How does a small helical protein get a grip on an enzyme built to handle a nucleotide? The site considered here, on 8-oxo-dGTP diphosphatase, mixes acidic and basic side chains with aromatic rings and aliphatic groups, many of them on loops. A binder has to cover nonpolar surface without stranding the charges next to it.

The target sequence: MKKQINVVGAAFVENGKILATKRNDDRVLGTLWEFPGGKIEPHETPEQALQRELTEEFNDEIIVGPRVTETSSHEYDFGVVNLTVYYAKFLTHHFDLVAHSKVEWLNQDELGQLSWAEADQKAVKIVSKADLTQVKFNESN

The starting design, a 63-residue minibinder: MTPEELRELERKIRELMEEAFGRLSEDARRDLRAQFQFASRYGEELLEEFLEFLKRLLEALSQ

Here is the predicted structure of the unmutated complex.
């Protein structure tokens, strides 16, 4: 039975653009673009995991919005990744880029020009076609 | 694992992936890169599992 890995990602929205991140530019290994995020730890909700991972990664407060997709699974030979992507936004818009991360703010029609991680591709398709003006951010209580 | 141990693990994986790429189709290379990306994205334990898979793949390709 393959190991199950539960992860969350954030499609950050700012001025009609979506944030894409890339880990490194290794010629041999090559990296694919992905929504920033991280593993859900035991006893965390998906929202708690996003707050923990991304507040530290970007040194900014974030607001988690609606879910982009239901949880999607992608099977690899080493395990099954269960990814859930949420819309998000930065509270102050003065985030710091953590060292060794590459980021791009892209228009929706530019998202398809990147090579995305396979597990992220479903969310990319949805975000590319979404009416971002209808994405609403609310308080969690 | 220490940062040094992680760097050595990634270096070994890189070496084996280069060897595998010389024997794989473009589609298989793309799939292998995607698997590495997920293994490296979410934990050192997954990188070790990926390394073991990669060793088995290379053994199979050598036949």
């Amino acid at each position: 039975m393959k190991k199950q890995i539960n992860v969350v990602g954030a499609a950050f929205v700012e001025n009609g653009k979506i944030l894409a991140t890339k880990r490194n530019d290794d010629r041999v290994l090559g990296t694919l673009w992905e929504f920033p995020g991280g593993k859900i730890e035991p006893h965390e909700t998906p929202e708690q995991a996003l707050q923990r991972e991304l507040t530290e990664e970007f040194n900014d407060e974030i607001i988690v919005g609606p879910r982009v997709t239901e949880t999607s699974s992608h099977e690899y030979d080493f395990g099954v990744v269960n990814l859930t992507v949420y819309y998000a936004k930065f509270l102050t818009h003065h985030f710091d880029l953590v060292a060794h991360s590459k980021v791009e703010w892209l228009n929706q029609d530019e998202l398809g020009q990147l090579s995305w991680a396979e597990a992220d591709q479903k969310a990319v398709k949805i975000v590319s076609k979404a009416d971002l003006t209808q994405v609403k951010f609310n308080e969690s209580n | 694992m220490t940062p040094e141990e992680l760097r050595e693990l990634e270096r070994k994986i890189r070496e084996l992936m280069e060897e595998a790429f010389g024997r794989l189709s473009e589609d298989a290379r793309r799939d292998l890169r995607a698997q590495f990306q997920f293994a490296s994205r979410y934990g050192e334990e997954l990188l070790e599992e990926f390394l073991e898979f990669l060793k088995r793949l290379l053994e199979a390709l050598s036949q």

All structures here were computed, and each outcome came from comparing predicted interfaces, with nothing measured. Substitutions always refer to the binder. The starting design, which had no reliably modelled position on the target, served as the first running best.

Trial 1 made S40->N in the binder's second helix, where the serine had no contacts that could be assigned. Predicted binding was essentially unchanged. The asparagine found no consistent partner on the target, and the substitution was dropped.

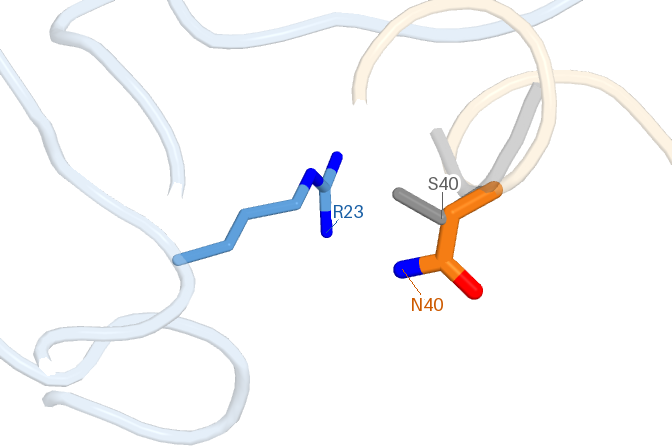
S40->N near target R23, with the old side chain in gray, the new one in orange and target residues in blue. Here and below, any dashes link polar atoms that lie close in one sampled model; some don't hold up in repeat predictions, and the text doesn't count them.

Trial 2 paired R14->H in the first helix with F38->L in the second, again with no known contacts to begin from. The pair came out ahead in the prediction and became the running best. L38 nestled against the target's Y76, F78 and V81, while H14 only grazed target V28. Leucine may have fitted that hydrophobic cluster more easily than a rigid ring, though neither change was tested alone.

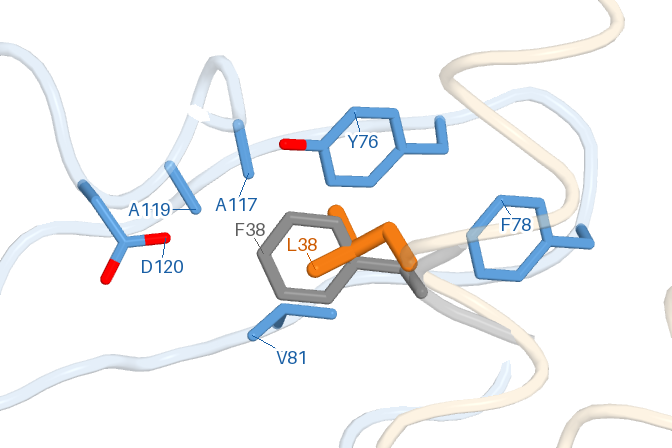
F38->L with target Y76, F78, V81, A117, A119 and D120.

Trial 3 combined R33->I and Q35->G in the second helix. R33 had brushed target L29 and G30; Q35 had hydrogen-bonded to the side chain and backbone of target D77 and leaned on F78. Predicted affinity was lower, and the binder's placement became uncertain. Glycine removes the side chain and tends to weaken helices, which could explain the loss, but the isoleucine may have contributed.

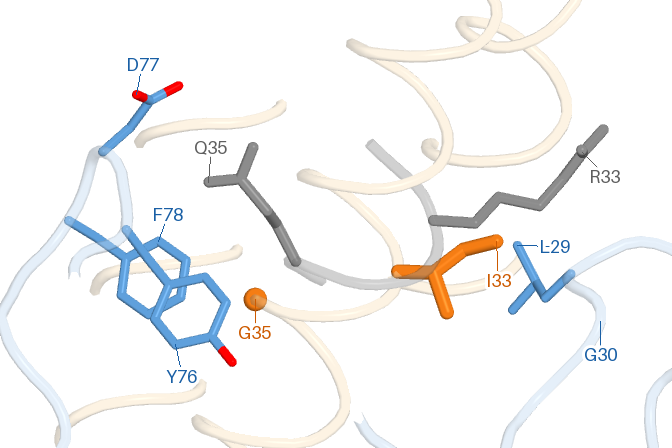
Q35->G and R33->I with target L29, G30, Y76, D77 and F78.

In trial 4, E49->D shortened a third-helix side chain that rested against the target's K3 and F78. The result was a predicted loss, with no dependable binding arrangement. Since the charge was the same, the missing methylene probably mattered, either for reach or because aspartate is less comfortable in a helix.

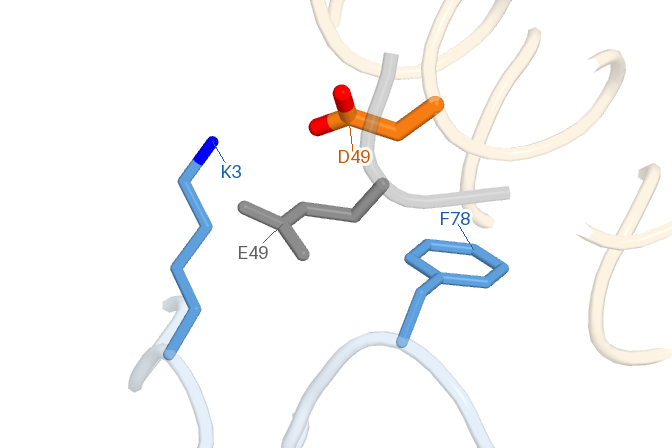
E49->D beside target K3 and F78.

Trial 5 brought together H14->Y, F21->I and A39->Y. The first-helix residues H14 and F21 lay lightly against target V28 and L29, respectively, and A39 in the second helix touched target F78. The prediction showed no real change, so none was kept.

Y14 now lay against V28 and L29, I21 still skimmed L29, and Y39 added a hydrogen bond to the F78 backbone. Binder E10 also reached target R27. However, binder Q35 and L38 lost touch with F78, and binder R41 gave up its packing against target E34 and sat near the like-charged target R23. The gains and losses may simply have cancelled.

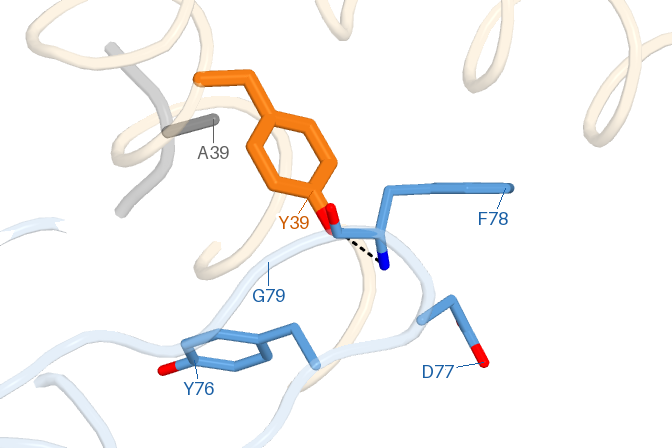
A39->Y with target Y76, D77, F78 and G79.

Trial 6 tested F36->D, replacing a second-helix ring that sat against target L29. The substitution was predicted to diminish binding, and the complex no longer had a well-defined arrangement. A carboxylate is costly to strip of water and offers little to a leucine, so losing the ring's nonpolar contact was a likely cause.

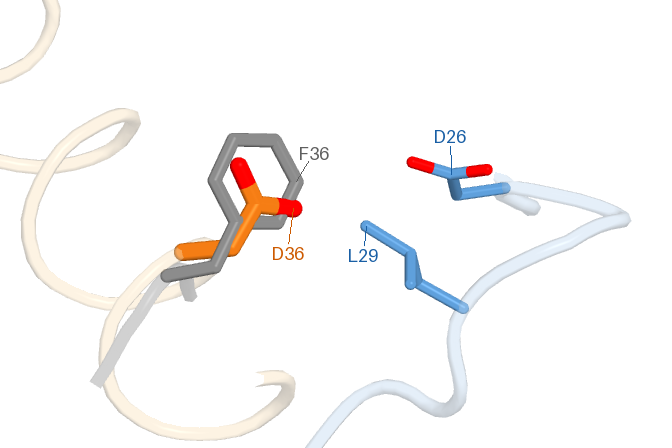
F36->D, laid onto the earlier design's pose, with target D26 and L29.

Trial 7 made R41->L, also in the second helix. The arginine had formed salt bridges with target E34 and D120, lain along E34, and hydrogen-bonded to the backbone of target F35. This variant came out behind in the prediction and could not be placed with confidence. Leucine can neither balance two acids nor donate a side-chain hydrogen bond, which plausibly accounted for the result.

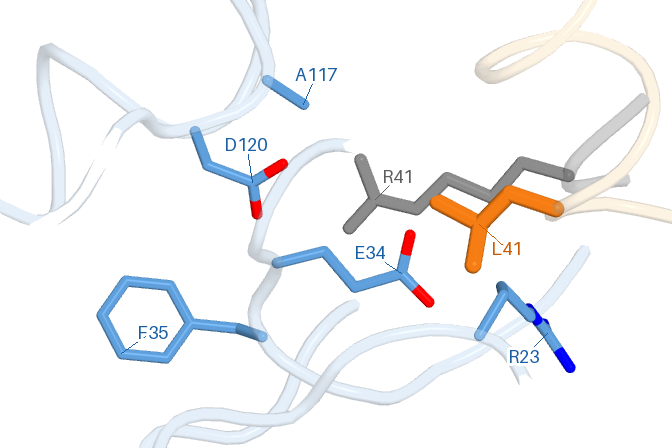
R41->L with target R23, E34, F35, A117 and D120.

Trial 8 introduced Y42->K in the loop after the second helix, where the tyrosine covered the target's V7, G38 and V81. Predicted binding was sharply reduced, and no trustworthy pose emerged. Those strand residues present a largely nonpolar surface, which a broad ring probably suited much better than a flexible, charged chain.

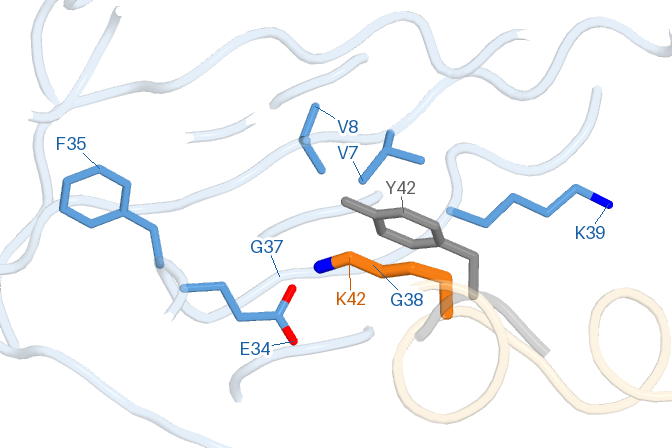
Y42->K with target V7, V8, E34, F35, G37, G38 and K39.

Trial 9 changed three aromatics through F36->L, Y42->F and F50->V. F36 had contacted target L29, Y42 the patch around target V7, and F50, in the third helix, target F78. Predicted affinity fell, and the docking became unreliable. All three replacements were hydrophobic, so hydrophobicity alone appeared insufficient. Reduced bulk or the missing tyrosine hydroxyl could have been responsible.

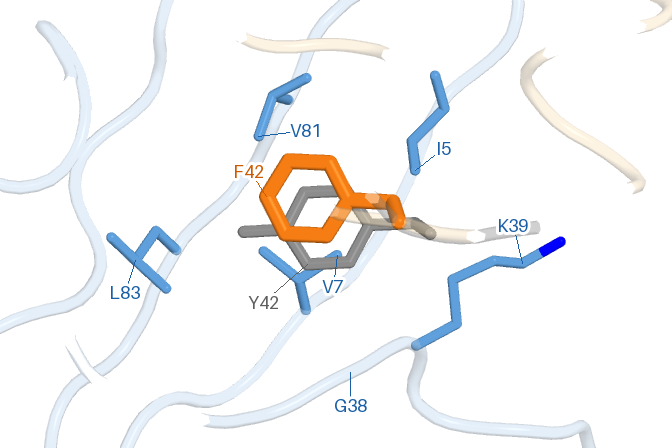
Y42->F with target I5, V7, G38, K39, V81 and L83.

Trial 10 joined F36->I to F53->M, replacing the ring on target L29 and a third-helix ring on target D77. Together they produced a predicted loss and left the binding geometry unresolved. Both changes gave up a flat aromatic face, and isoleucine's branching near the backbone may also have sat poorly in the helix.

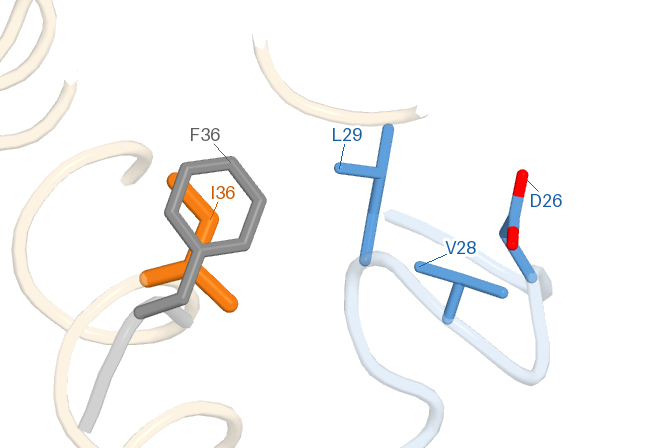
F36->I near target D26, V28 and L29.

Trial 11 combined F36->W, A39->K and E49->Q. The old residues had touched target L29, F78, and both K3 and F78, respectively. The combination came out behind in the prediction, without a settled pose. Tryptophan may have been too bulky, while the other two changes made the binder more positive near a target that has its own lysines. The trial could not separate these possibilities.

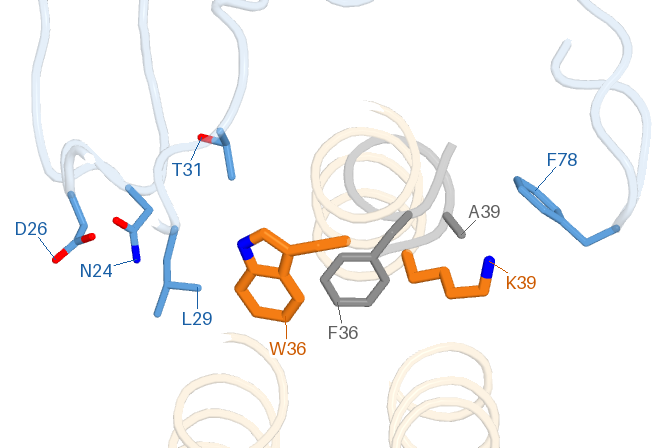
F36->W and A39->K with target N24, D26, L29, T31 and F78.

Trial 12 made E45->D in the loop before the third helix. The glutamate had lain against target K3 and formed salt bridges with both K3 and K39. This substitution was predicted to boost binding and was carried forward.

D45 kept only the K39 salt bridge, but it also pressed against that lysine and used its backbone to hydrogen-bond to K3. Binder L46 gained contact with K3, while binder Q35 lost its hydrogen bonds to target D77. The shorter acid may have let the loop settle closer. The same chemical change had been unfavorable at helical position 49, so its value seemed to depend on the setting.

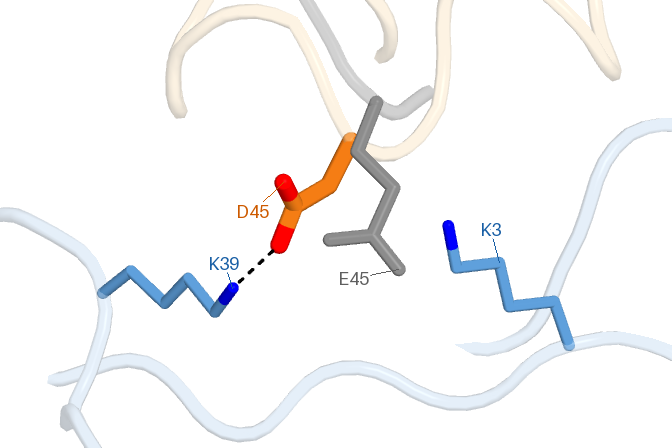
E45->D between target K3 and K39.

Trial 13 applied R41->N, Y42->I and F50->W to the new running best. R41 had bridged target E34 and D120, Y42 had covered target I5, V7, G38 and V81, and F50 had met target F78. A large predicted loss followed, with no credible placement. Losing both the charge and the neighboring ring was consistent with trials 7 and 8, although the tryptophan's share remained unknown.

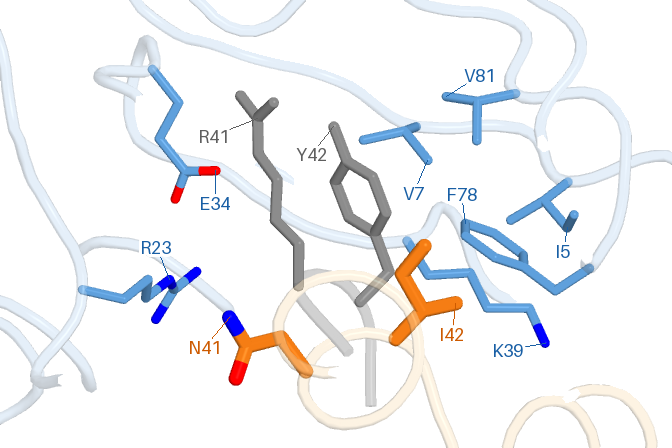
Y42->I and R41->N with target I5, V7, R23, E34, K39, F78 and V81.

Trial 14 paired D45->T with F50->N, altering the acid that engaged target K3 and K39 and the ring beside target F78. Predicted affinity was far lower, and the model could not settle on an arrangement. Threonine cannot form the salt bridge, and asparagine is a small, polar substitute for phenylalanine. Either or both could have driven the drop.

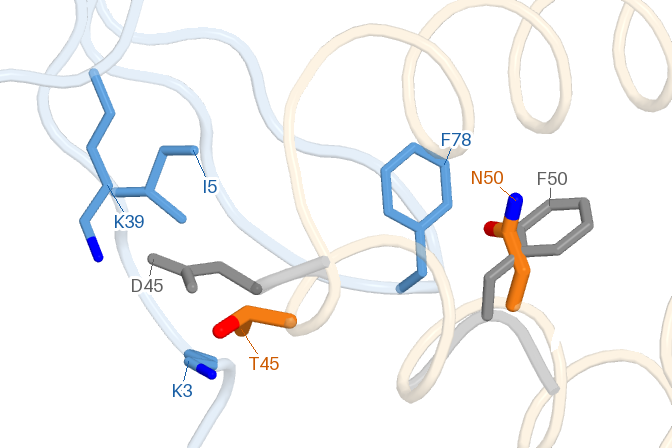
D45->T and F50->N, laid onto the earlier design's pose, with target K3, I5, K39 and F78.

Trial 15 made H14->R, restoring the starting residue where the histidine by now had no persistent target contact. Predicted binding improved, and this became the running best. R14 formed a salt bridge with target D26 and lay against V28. Binder M17 and E18 also reached V28, and E18 paired with target R27. The long, positive side chain probably helped draw the first helix toward this loop. In hindsight, that hinted that the leucine drove the gain in trial 2.

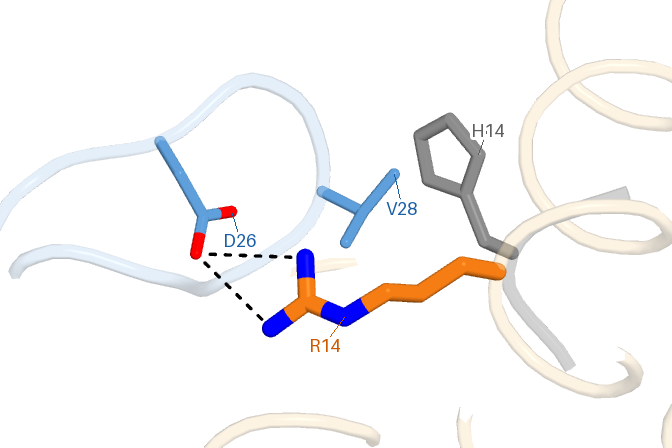
H14->R with target D26 and V28.

Trial 16 changed the second helix with A34->Q, Q37->H and L38->I. A34 had just grazed target G30 and L32. Q37 had touched target L29, G30 and L32 and hydrogen-bonded to E34 and the backbones of T31 and L32, while L38 sat against target Y76, F78 and V81. The set gave a predicted gain and was kept.

Q34 reached target L32, A117 and E118, hydrogen-bonding to the backbones of W116 and E118. H37 hydrogen-bonded to target R23 and E34 and stayed against L32, and I38 retained the leucine's partners. Binder R33 lost some contacts with the target's V28 to G30 stretch. The new polar network may have outweighed that loss, but no single substitution could be credited.

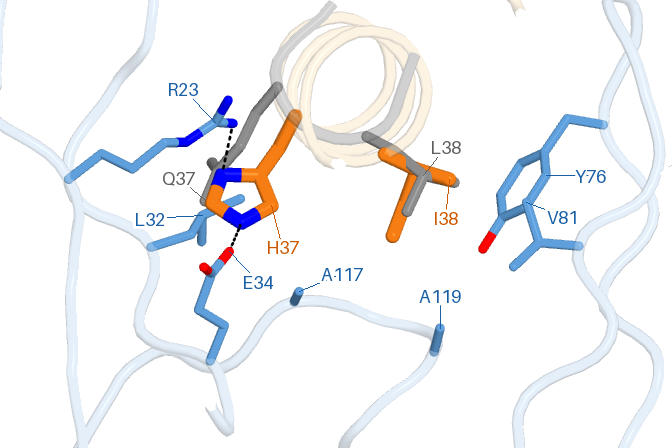
Q37->H and L38->I with target R23, L32, E34, Y76, V81, A117 and A119.

That design was the overall best, with a confidently modelled interface and far better predicted binding than the start. Its net changes were A34->Q, Q37->H, F38->I and E45->D.

The final sequence: MTPEELRELERKIRELMEEAFGRLSEDARRDLRQQFHIASRYGEDLLEEFLEFLKRLLEALSQ

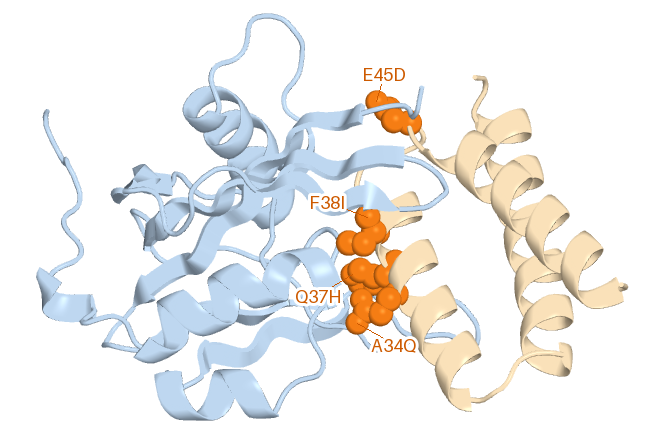
The final complex, with the target in pale blue, the binder in pale orange and side chains that differ from the start as orange spheres.

For this target, the predictions favor a nonpolar center flanked by matched charges. Binder position 38 suits leucine or isoleucine against target Y76, F78 and V81, with tyrosine at 42 covering the strands and phenylalanine at 36 against V28 and L29. Phenylalanines at 50 and 53 line the target's D77 and F78, though they were only ever changed alongside other residues.

Around that center, the predictions favor arginine at 41 for target E34 and D120, arginine at 14 for D26, a short acid at 45 for K39, and the longer glutamate at 49 beside F78. Glutamine at 34 and histidine at 37, favored as part of a set, supply hydrogen bonds. They argue against putting charges in place of the rings at 36 and 42, removing the charge at 41, or assuming that a similar side chain will fit just as well.